A walk through one computed binder design campaign against the phosphatase PhoE

The target is the broad specificity phosphatase PhoE from Pseudonocardiaceae, and the binder is a 70-residue minibinder. The site lies on target helices and poses a mixed chemical problem. Much of it is arginine and lysine, whose long, positively charged side chains call for negative partners or for flat surfaces to lie against. Among them sits a smaller patch of isoleucine, valine, alanine and threonine, which offers little charge and rewards close, well-sized contact. A binder has to serve both at once. Everything below, structures and rankings alike, is model prediction; nothing was measured in a laboratory.

Target sequence: MIVHLIRHGETSSYATDAGLTSLGIEQAAARGKVLRRTLPEGASVQIGYAPTQRTRQTATVLRAALRKEGKFRLGNCVAMPEFRNLQVRVDGVDHEPTQVRAMASTAGERGWAVEARRFWEAHERGDAMGFWLTTPLLWHESPADVVARFVRAAVGRGSTEHLVVATHSGCMRAIVAWAWGLDPGEPANAEEVTLVTDSGRIDVTFRDITVNLEVPGEWVCEAELSEGCGKSEVVVARE
Starting binder sequence: MSLEEIYEEILKSLEKIMADEGEDELIFTEDDREDFKDILQLYYEMGVGGLDEEQMEDLERLFEKYVKNN

In the starting model, binder helix 2 supplies most of the contacts. Its D35 and D38 form salt bridges with the target's R67, and D38 also reaches the target's R63. E45 pairs with the target's R56, while L42 and M46 cover the less polar patch around the target's V61. The loop after that helix places D52 near the target's K33, and binder helix 3 brings E54 to the target's R36 and D58 to the target's K68. Each step below changed the parent sequence, meaning the best design so far.

Step 1 was D35Y, in binder helix 2. The change is predicted to stabilize the complex by a large margin, and it became the new parent sequence. D35 had made a salt bridge with the target's R67; Y35 instead lies against the target's R67 and K68. A likely reason is that an aromatic ring offers a broad face to two long, positively charged side chains. Nearby, the binder's E34 gained contact with R67 and D38 with A64 of the target.

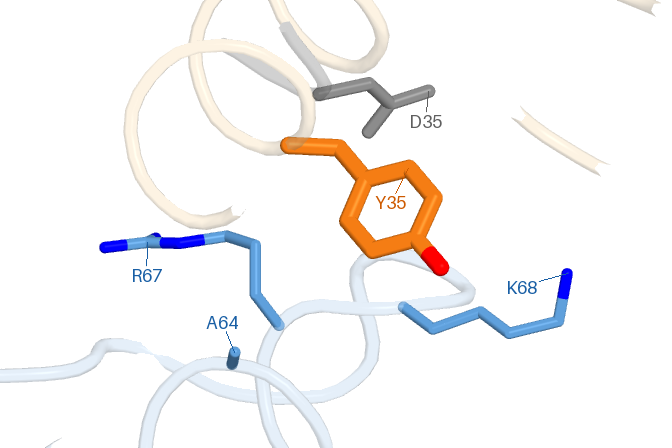
Close-up of D35Y beside the target's A64, R67 and K68, with the old side chain gray, the new one orange and the target's residues blue. The close-ups each come from a single predicted structure, whose polar contacts are dashed; the text follows the consensus of the predictions, so the two can differ.

Step 2 was D52E, in the loop between binder helices 2 and 3. It ranks lower than the parent sequence, which was kept. Both aspartate and the longer glutamate form a salt bridge with the target's K33, so the listed contacts do not explain the drop.

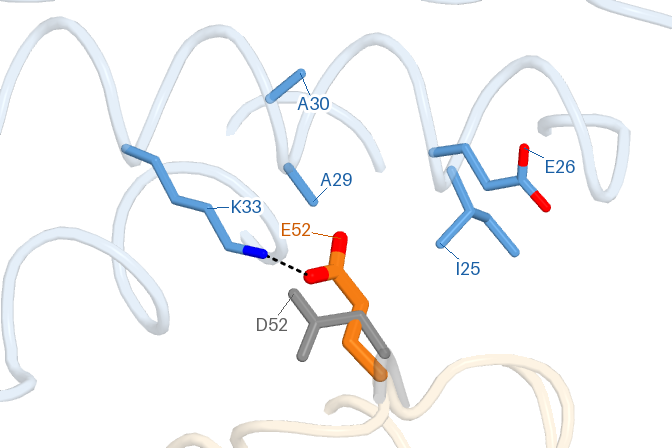
Close-up of D52E with the target's I25, E26, A29, A30 and K33.

Step 3 combined G49A in the loop with E54Q and D58E in binder helix 3. Together they are predicted to destabilize the complex severely, and the parent sequence stayed. Before, G49 made only slight contact with the target's I25, E54 held a salt bridge with R36 and lay against K68, and D58 held a salt bridge with K68. Afterwards the model could not place the binder with confidence. E54Q removes a negative charge facing R36, which may have contributed, but the three changes cannot be separated.

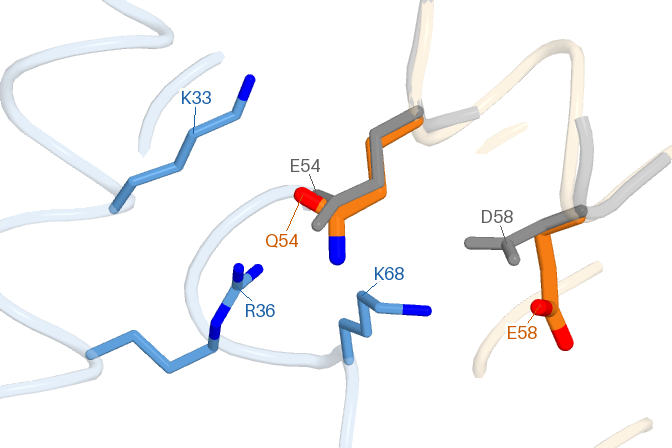
Close-up of E54Q and D58E, laid onto the earlier design's pose, with the target's K33, R36 and K68.

Step 4 was D38Y, in binder helix 2. This variant is predicted to bind far worse, so it was not carried forward. D38 had formed salt bridges with the target's R63 and R67 and rested against both, as well as A64; with Y38, no reliable placement remained. The probable cause is the loss of a negative charge between two arginines, which tyrosine does not replace.

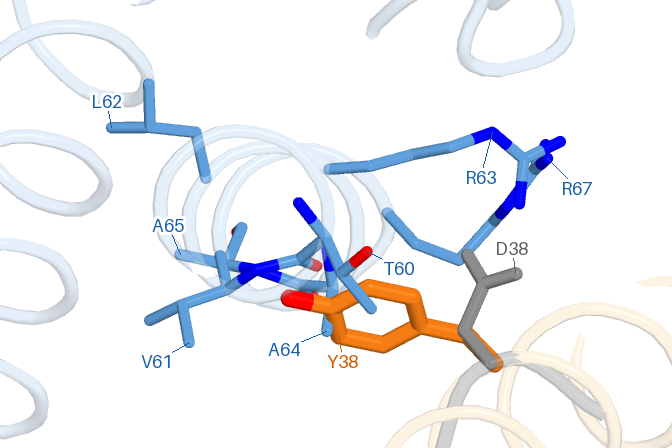
Close-up of D38Y, laid onto the earlier design's pose, with the target's T60, V61, L62, R63, A64, A65 and R67.

Step 5 was Q55E, in binder helix 3. It ranks far lower than the parent sequence, which remained in place. Residue 55 had only light contact with the target's A64 and A65, and as glutamate it had equally light contact with A64 and K68. Elsewhere the binder's E34 lost R67, Y35 lost K68 and D38 lost A64, while E45 and D52 gained contacts, including a salt bridge from D52 to the target's K68. This reshuffling does not clearly account for so large a fall.

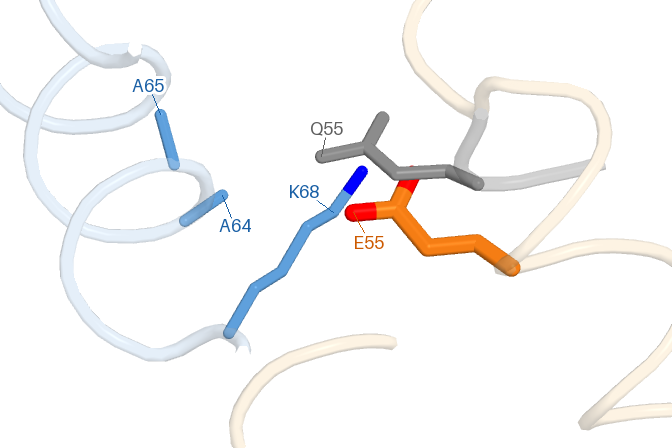
Close-up of Q55E with the target's A64, A65 and K68.

Step 6 was K68L, near the end of binder helix 3. It is predicted to bind worse, and the parent sequence was retained. The binder's K68, not to be confused with the target's K68, had no steady contact with the target, and neither did L68. The interface therefore gives no explanation.

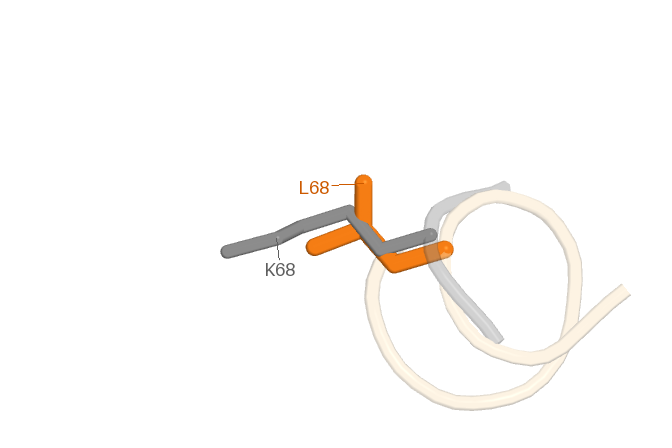
Close-up of K68L in the binder, where no target residue is close enough to be drawn.

Step 7 was L42W, in binder helix 2. The outcome is a large predicted loss of stability, and the change was dropped. L42 had nestled against the target's T60, V61 and A64, whereas the model found no dependable placement with W42. Tryptophan is much larger than leucine, and the likeliest reading is that this patch of small and medium side chains has no room for it.

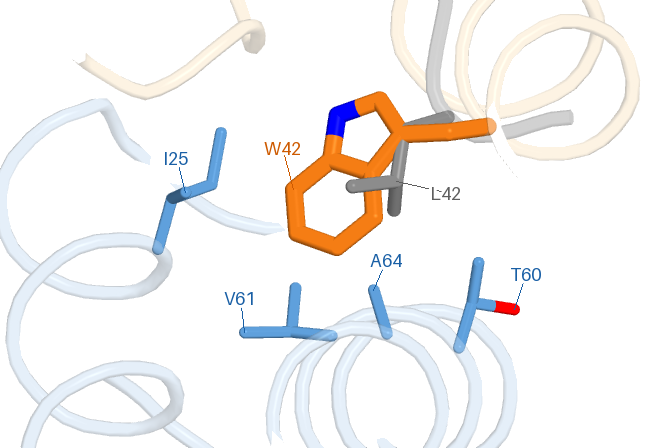
Close-up of L42W with the target's I25, T60, V61 and A64.

Step 8 combined Y35D in binder helix 2 with Q55D and R61E in helix 3. The trio ranks far lower, leaving the parent sequence unchanged. Y35 had covered the target's R67 and K68, Q55 had grazed A64 and A65, and R61 had no steady contact. The variant gave no trustworthy placement. Losing the aromatic face at position 35 may matter, but this step cannot assign blame among the three.

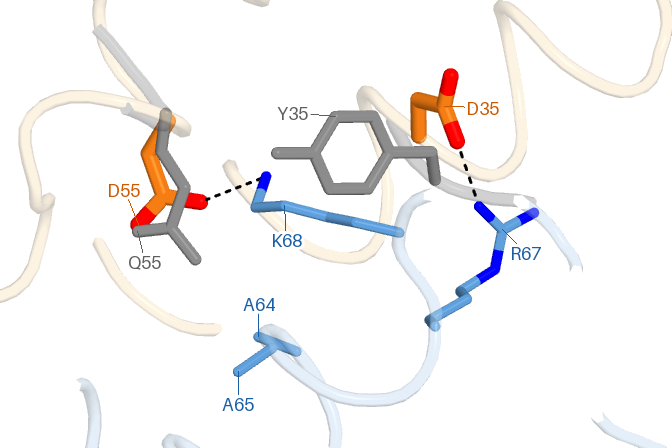
Close-up of Y35D and Q55D with the target's A64, A65, R67 and K68.

Step 9 combined E34W and Y35Q in binder helix 2 with G49M in the loop. The set is predicted to destabilize the complex strongly, and it was set aside. In the parent sequence E34 touched the target's R67, Y35 covered R67 and K68, and G49 lightly met I25; none of this survived in a confident model. Glutamine lacks tyrosine's ring, a plausible part of the loss, though the other two changes are equally open to suspicion.

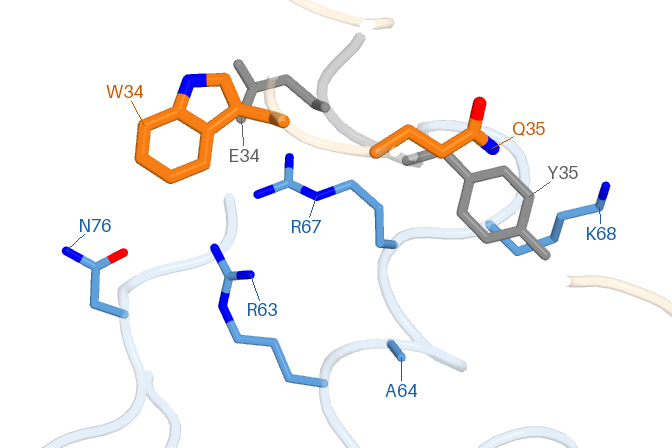
Close-up of E34W and Y35Q with the target's R63, A64, R67, K68 and N76.

Step 10 was E45H, in binder helix 2. It is predicted to bind far worse, and the parent sequence stood. E45 had made a salt bridge with the target's R56, and H45 left the model without a clear placement. Histidine cannot supply glutamate's negative charge, which probably hurts opposite an arginine.

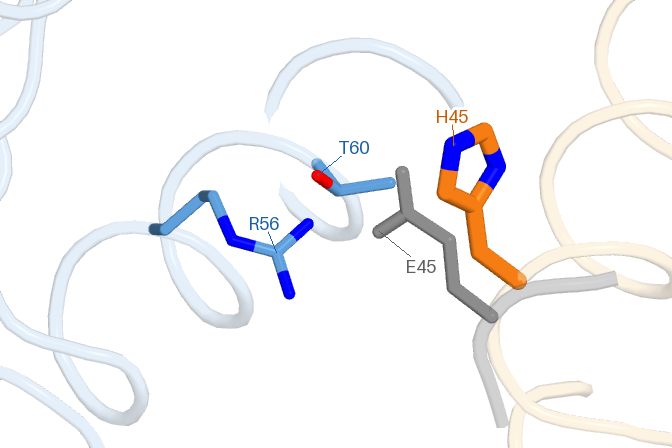
Close-up of E45H with the target's R56 and T60.

Step 11 combined E34R and D38N in binder helix 2 with R61S in helix 3. The combination ranks far lower and was not kept. E34 had been in contact with the target's R67, and D38 had held salt bridges with R63 and R67, while R61 had no steady partner. No confident placement followed. Two negative charges were removed beside arginines, and one became positive, so repulsion is a reasonable suspect, but the effects remain entangled.

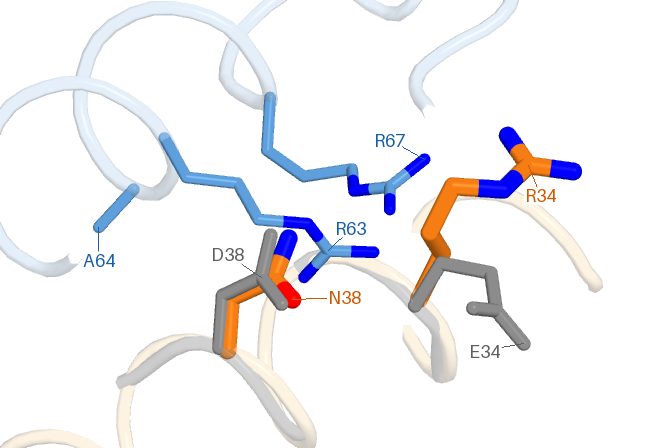
Close-up of E34R and D38N, laid onto the earlier design's pose, with the target's R63, A64 and R67.

Step 12 was G50A, in the loop after binder helix 2. It is predicted to bind better than its parent and became the new parent sequence. G50 had only brushed the target's I25, whereas A50 rests firmly against it, and the binder's M46 gained contact with T60. The added methyl group probably gives isoleucine a small nonpolar partner that glycine lacks.

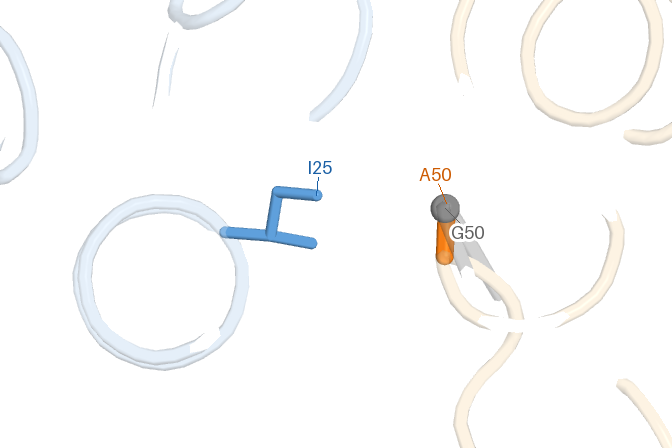
Close-up of G50A with the target's I25.

Step 13 was Y35D, made alone in binder helix 2. The predicted loss is large, and the parent sequence was kept. Y35 had covered the target's R67 and K68; with D35 the model could not settle on a placement. The result isolates a change seen in step 8 and fits the idea that the aromatic surface matters here. It does not explain why the starting design, with aspartate at this position, could still be placed.

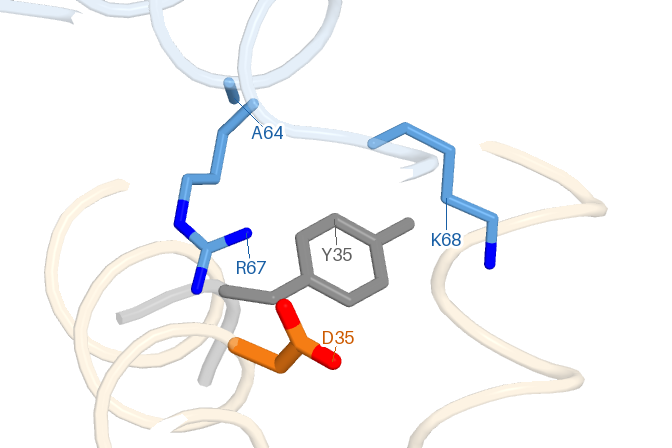
Close-up of Y35D with the target's A64, R67 and K68.

Step 14 combined E34Y, D38N and M46L, all in binder helix 2. The variant ranks far lower, so the parent sequence carried on. E34 had touched the target's R67, D38 had bridged R63 and R67, and M46 had filled the space around I25, Q57, T60 and V61. The new model offered no firm placement. D38N gives up the charge facing two arginines, a likely contributor, but M46L and E34Y cannot be judged separately.

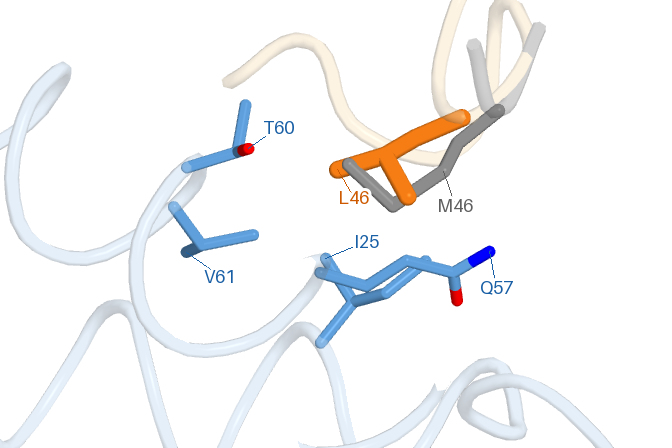
Close-up of M46L with the target's I25, Q57, T60 and V61.

Step 15 was Q41M, in binder helix 2. It ranks about level with the parent sequence, which was kept. Q41 had lain against the target's T60 and hydrogen-bonded to R63; M41 kept the T60 contact but lost the hydrogen bond. Perhaps methionine's nonpolar contact offset that loss.

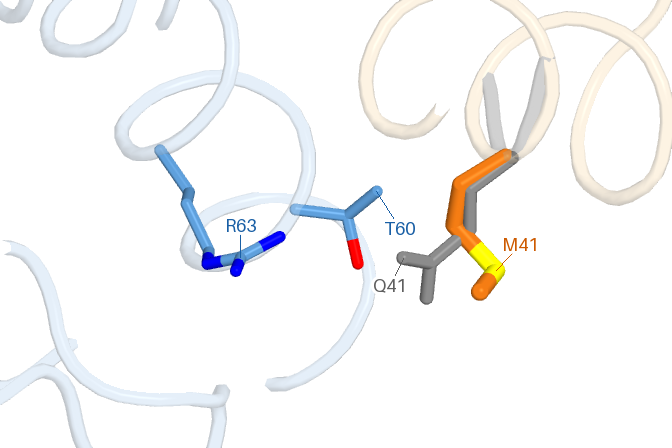
Close-up of Q41M with the target's T60 and R63.

Step 16 combined D31N, Q41E and L42I, all in binder helix 2. Together they are predicted to stabilize the complex, and they were carried into the new parent sequence. Residue 31 had no steady target contact before or after. E41 kept the contact with the target's T60 but not the hydrogen bond to R63, and I42 touched T60, V61 and A64 more lightly than L42 had. The contacts thus do not explain the gain, and no single change can claim it.

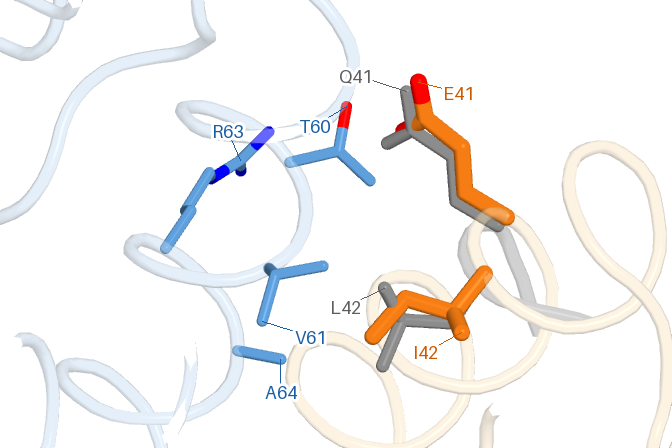
Close-up of Q41E and L42I with the target's T60, V61, R63 and A64.

Step 17 combined Y35T and D38Y in binder helix 2 with A50L in the loop. This set is predicted to bind far worse and was rejected. Y35 had covered the target's R67 and K68, D38 had bridged R63 and R67, and A50 had rested on I25. The variant had no convincing placement. Loss of the ring at 35 and the charge at 38 could both contribute; the effect of A50L is unresolved.

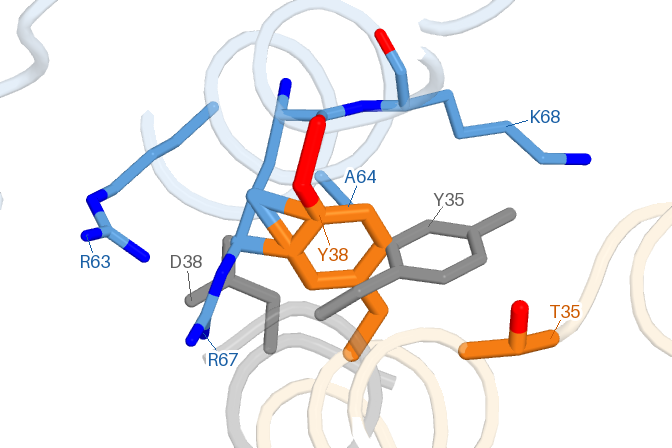
Close-up of Y35T and D38Y with the target's R63, A64, R67 and K68.

Step 18 was E41Y, in binder helix 2. It ranks far below the parent sequence, which was retained. Y41 still lay against the target's T60 and even gained a hydrogen bond to R56, but the binder's M46 lost its contact with T60. Since glutamine, methionine and glutamate were all tolerated here, tyrosine's bulk is the more likely problem.

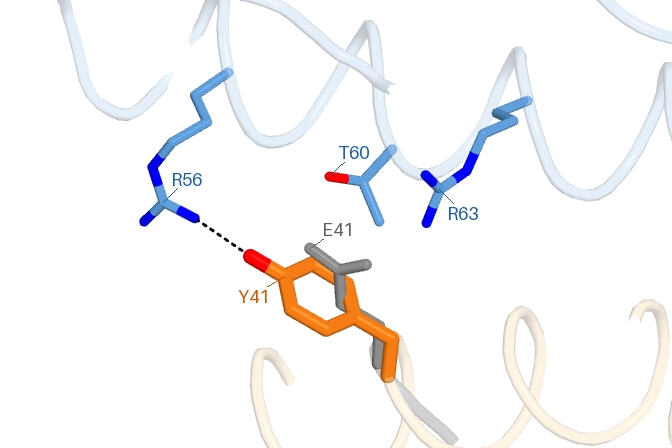
Close-up of E41Y with the target's R56, T60 and R63.

The best design is therefore the parent sequence from step 16, carrying D31N, D35Y, Q41E, L42I and G50A. It is predicted to bind far better than the starting design, with a confidently modelled interface.

Final binder sequence: MSLEEIYEEILKSLEKIMADEGEDELIFTENDREYFKDILEIYYEMGVGALDEEQMEDLERLFEKYVKNN

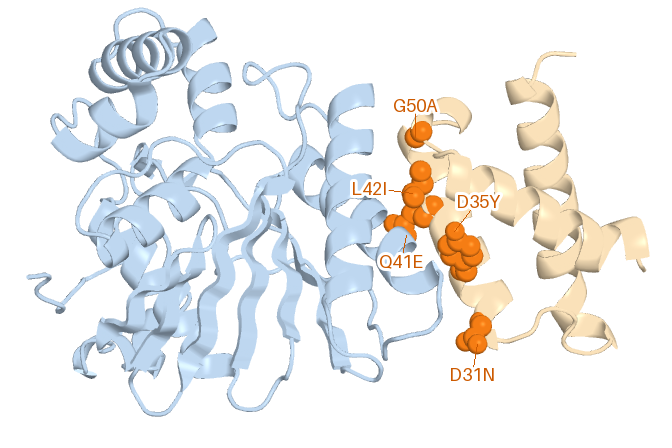
The whole final complex, with the target pale blue, the binder pale orange and the side chains that differ from the start shown as orange spheres.

What this target wants, according to the predictions, is a binder helix that meets its positive charges without crowding its small nonpolar patch. At position 35 they favor tyrosine over aspartate, set against the target's R67 and K68; glutamine and threonine failed there only in combinations. At position 38 they favor aspartate between the target's R63 and R67, since tyrosine alone was far worse and asparagine appeared only in failed sets. Glutamate at 45 is favored over histidine, although its salt bridge to R56 is absent from the final contacts.

Near the target's T60, V61 and A64, the predictions favor medium-sized side chains: leucine or isoleucine at 42 rather than tryptophan, and glutamine, methionine or glutamate at 41 rather than tyrosine. M46 fills the space beside I25 and V61, though its replacement was never tested alone. Alanine at 50 is preferred to glycine against I25, while leucine there remains uncertain.

At the edge, aspartate at 52 is favored over glutamate opposite the target's K33, for reasons the contacts do not show. E54 and D58 offer negative charge to the target's R36 and K68, but their changes were tested only together. The predictions also favor leaving Q55 and the binder's own K68 alone, a reminder that residues with little or no contact can still matter to the ranking.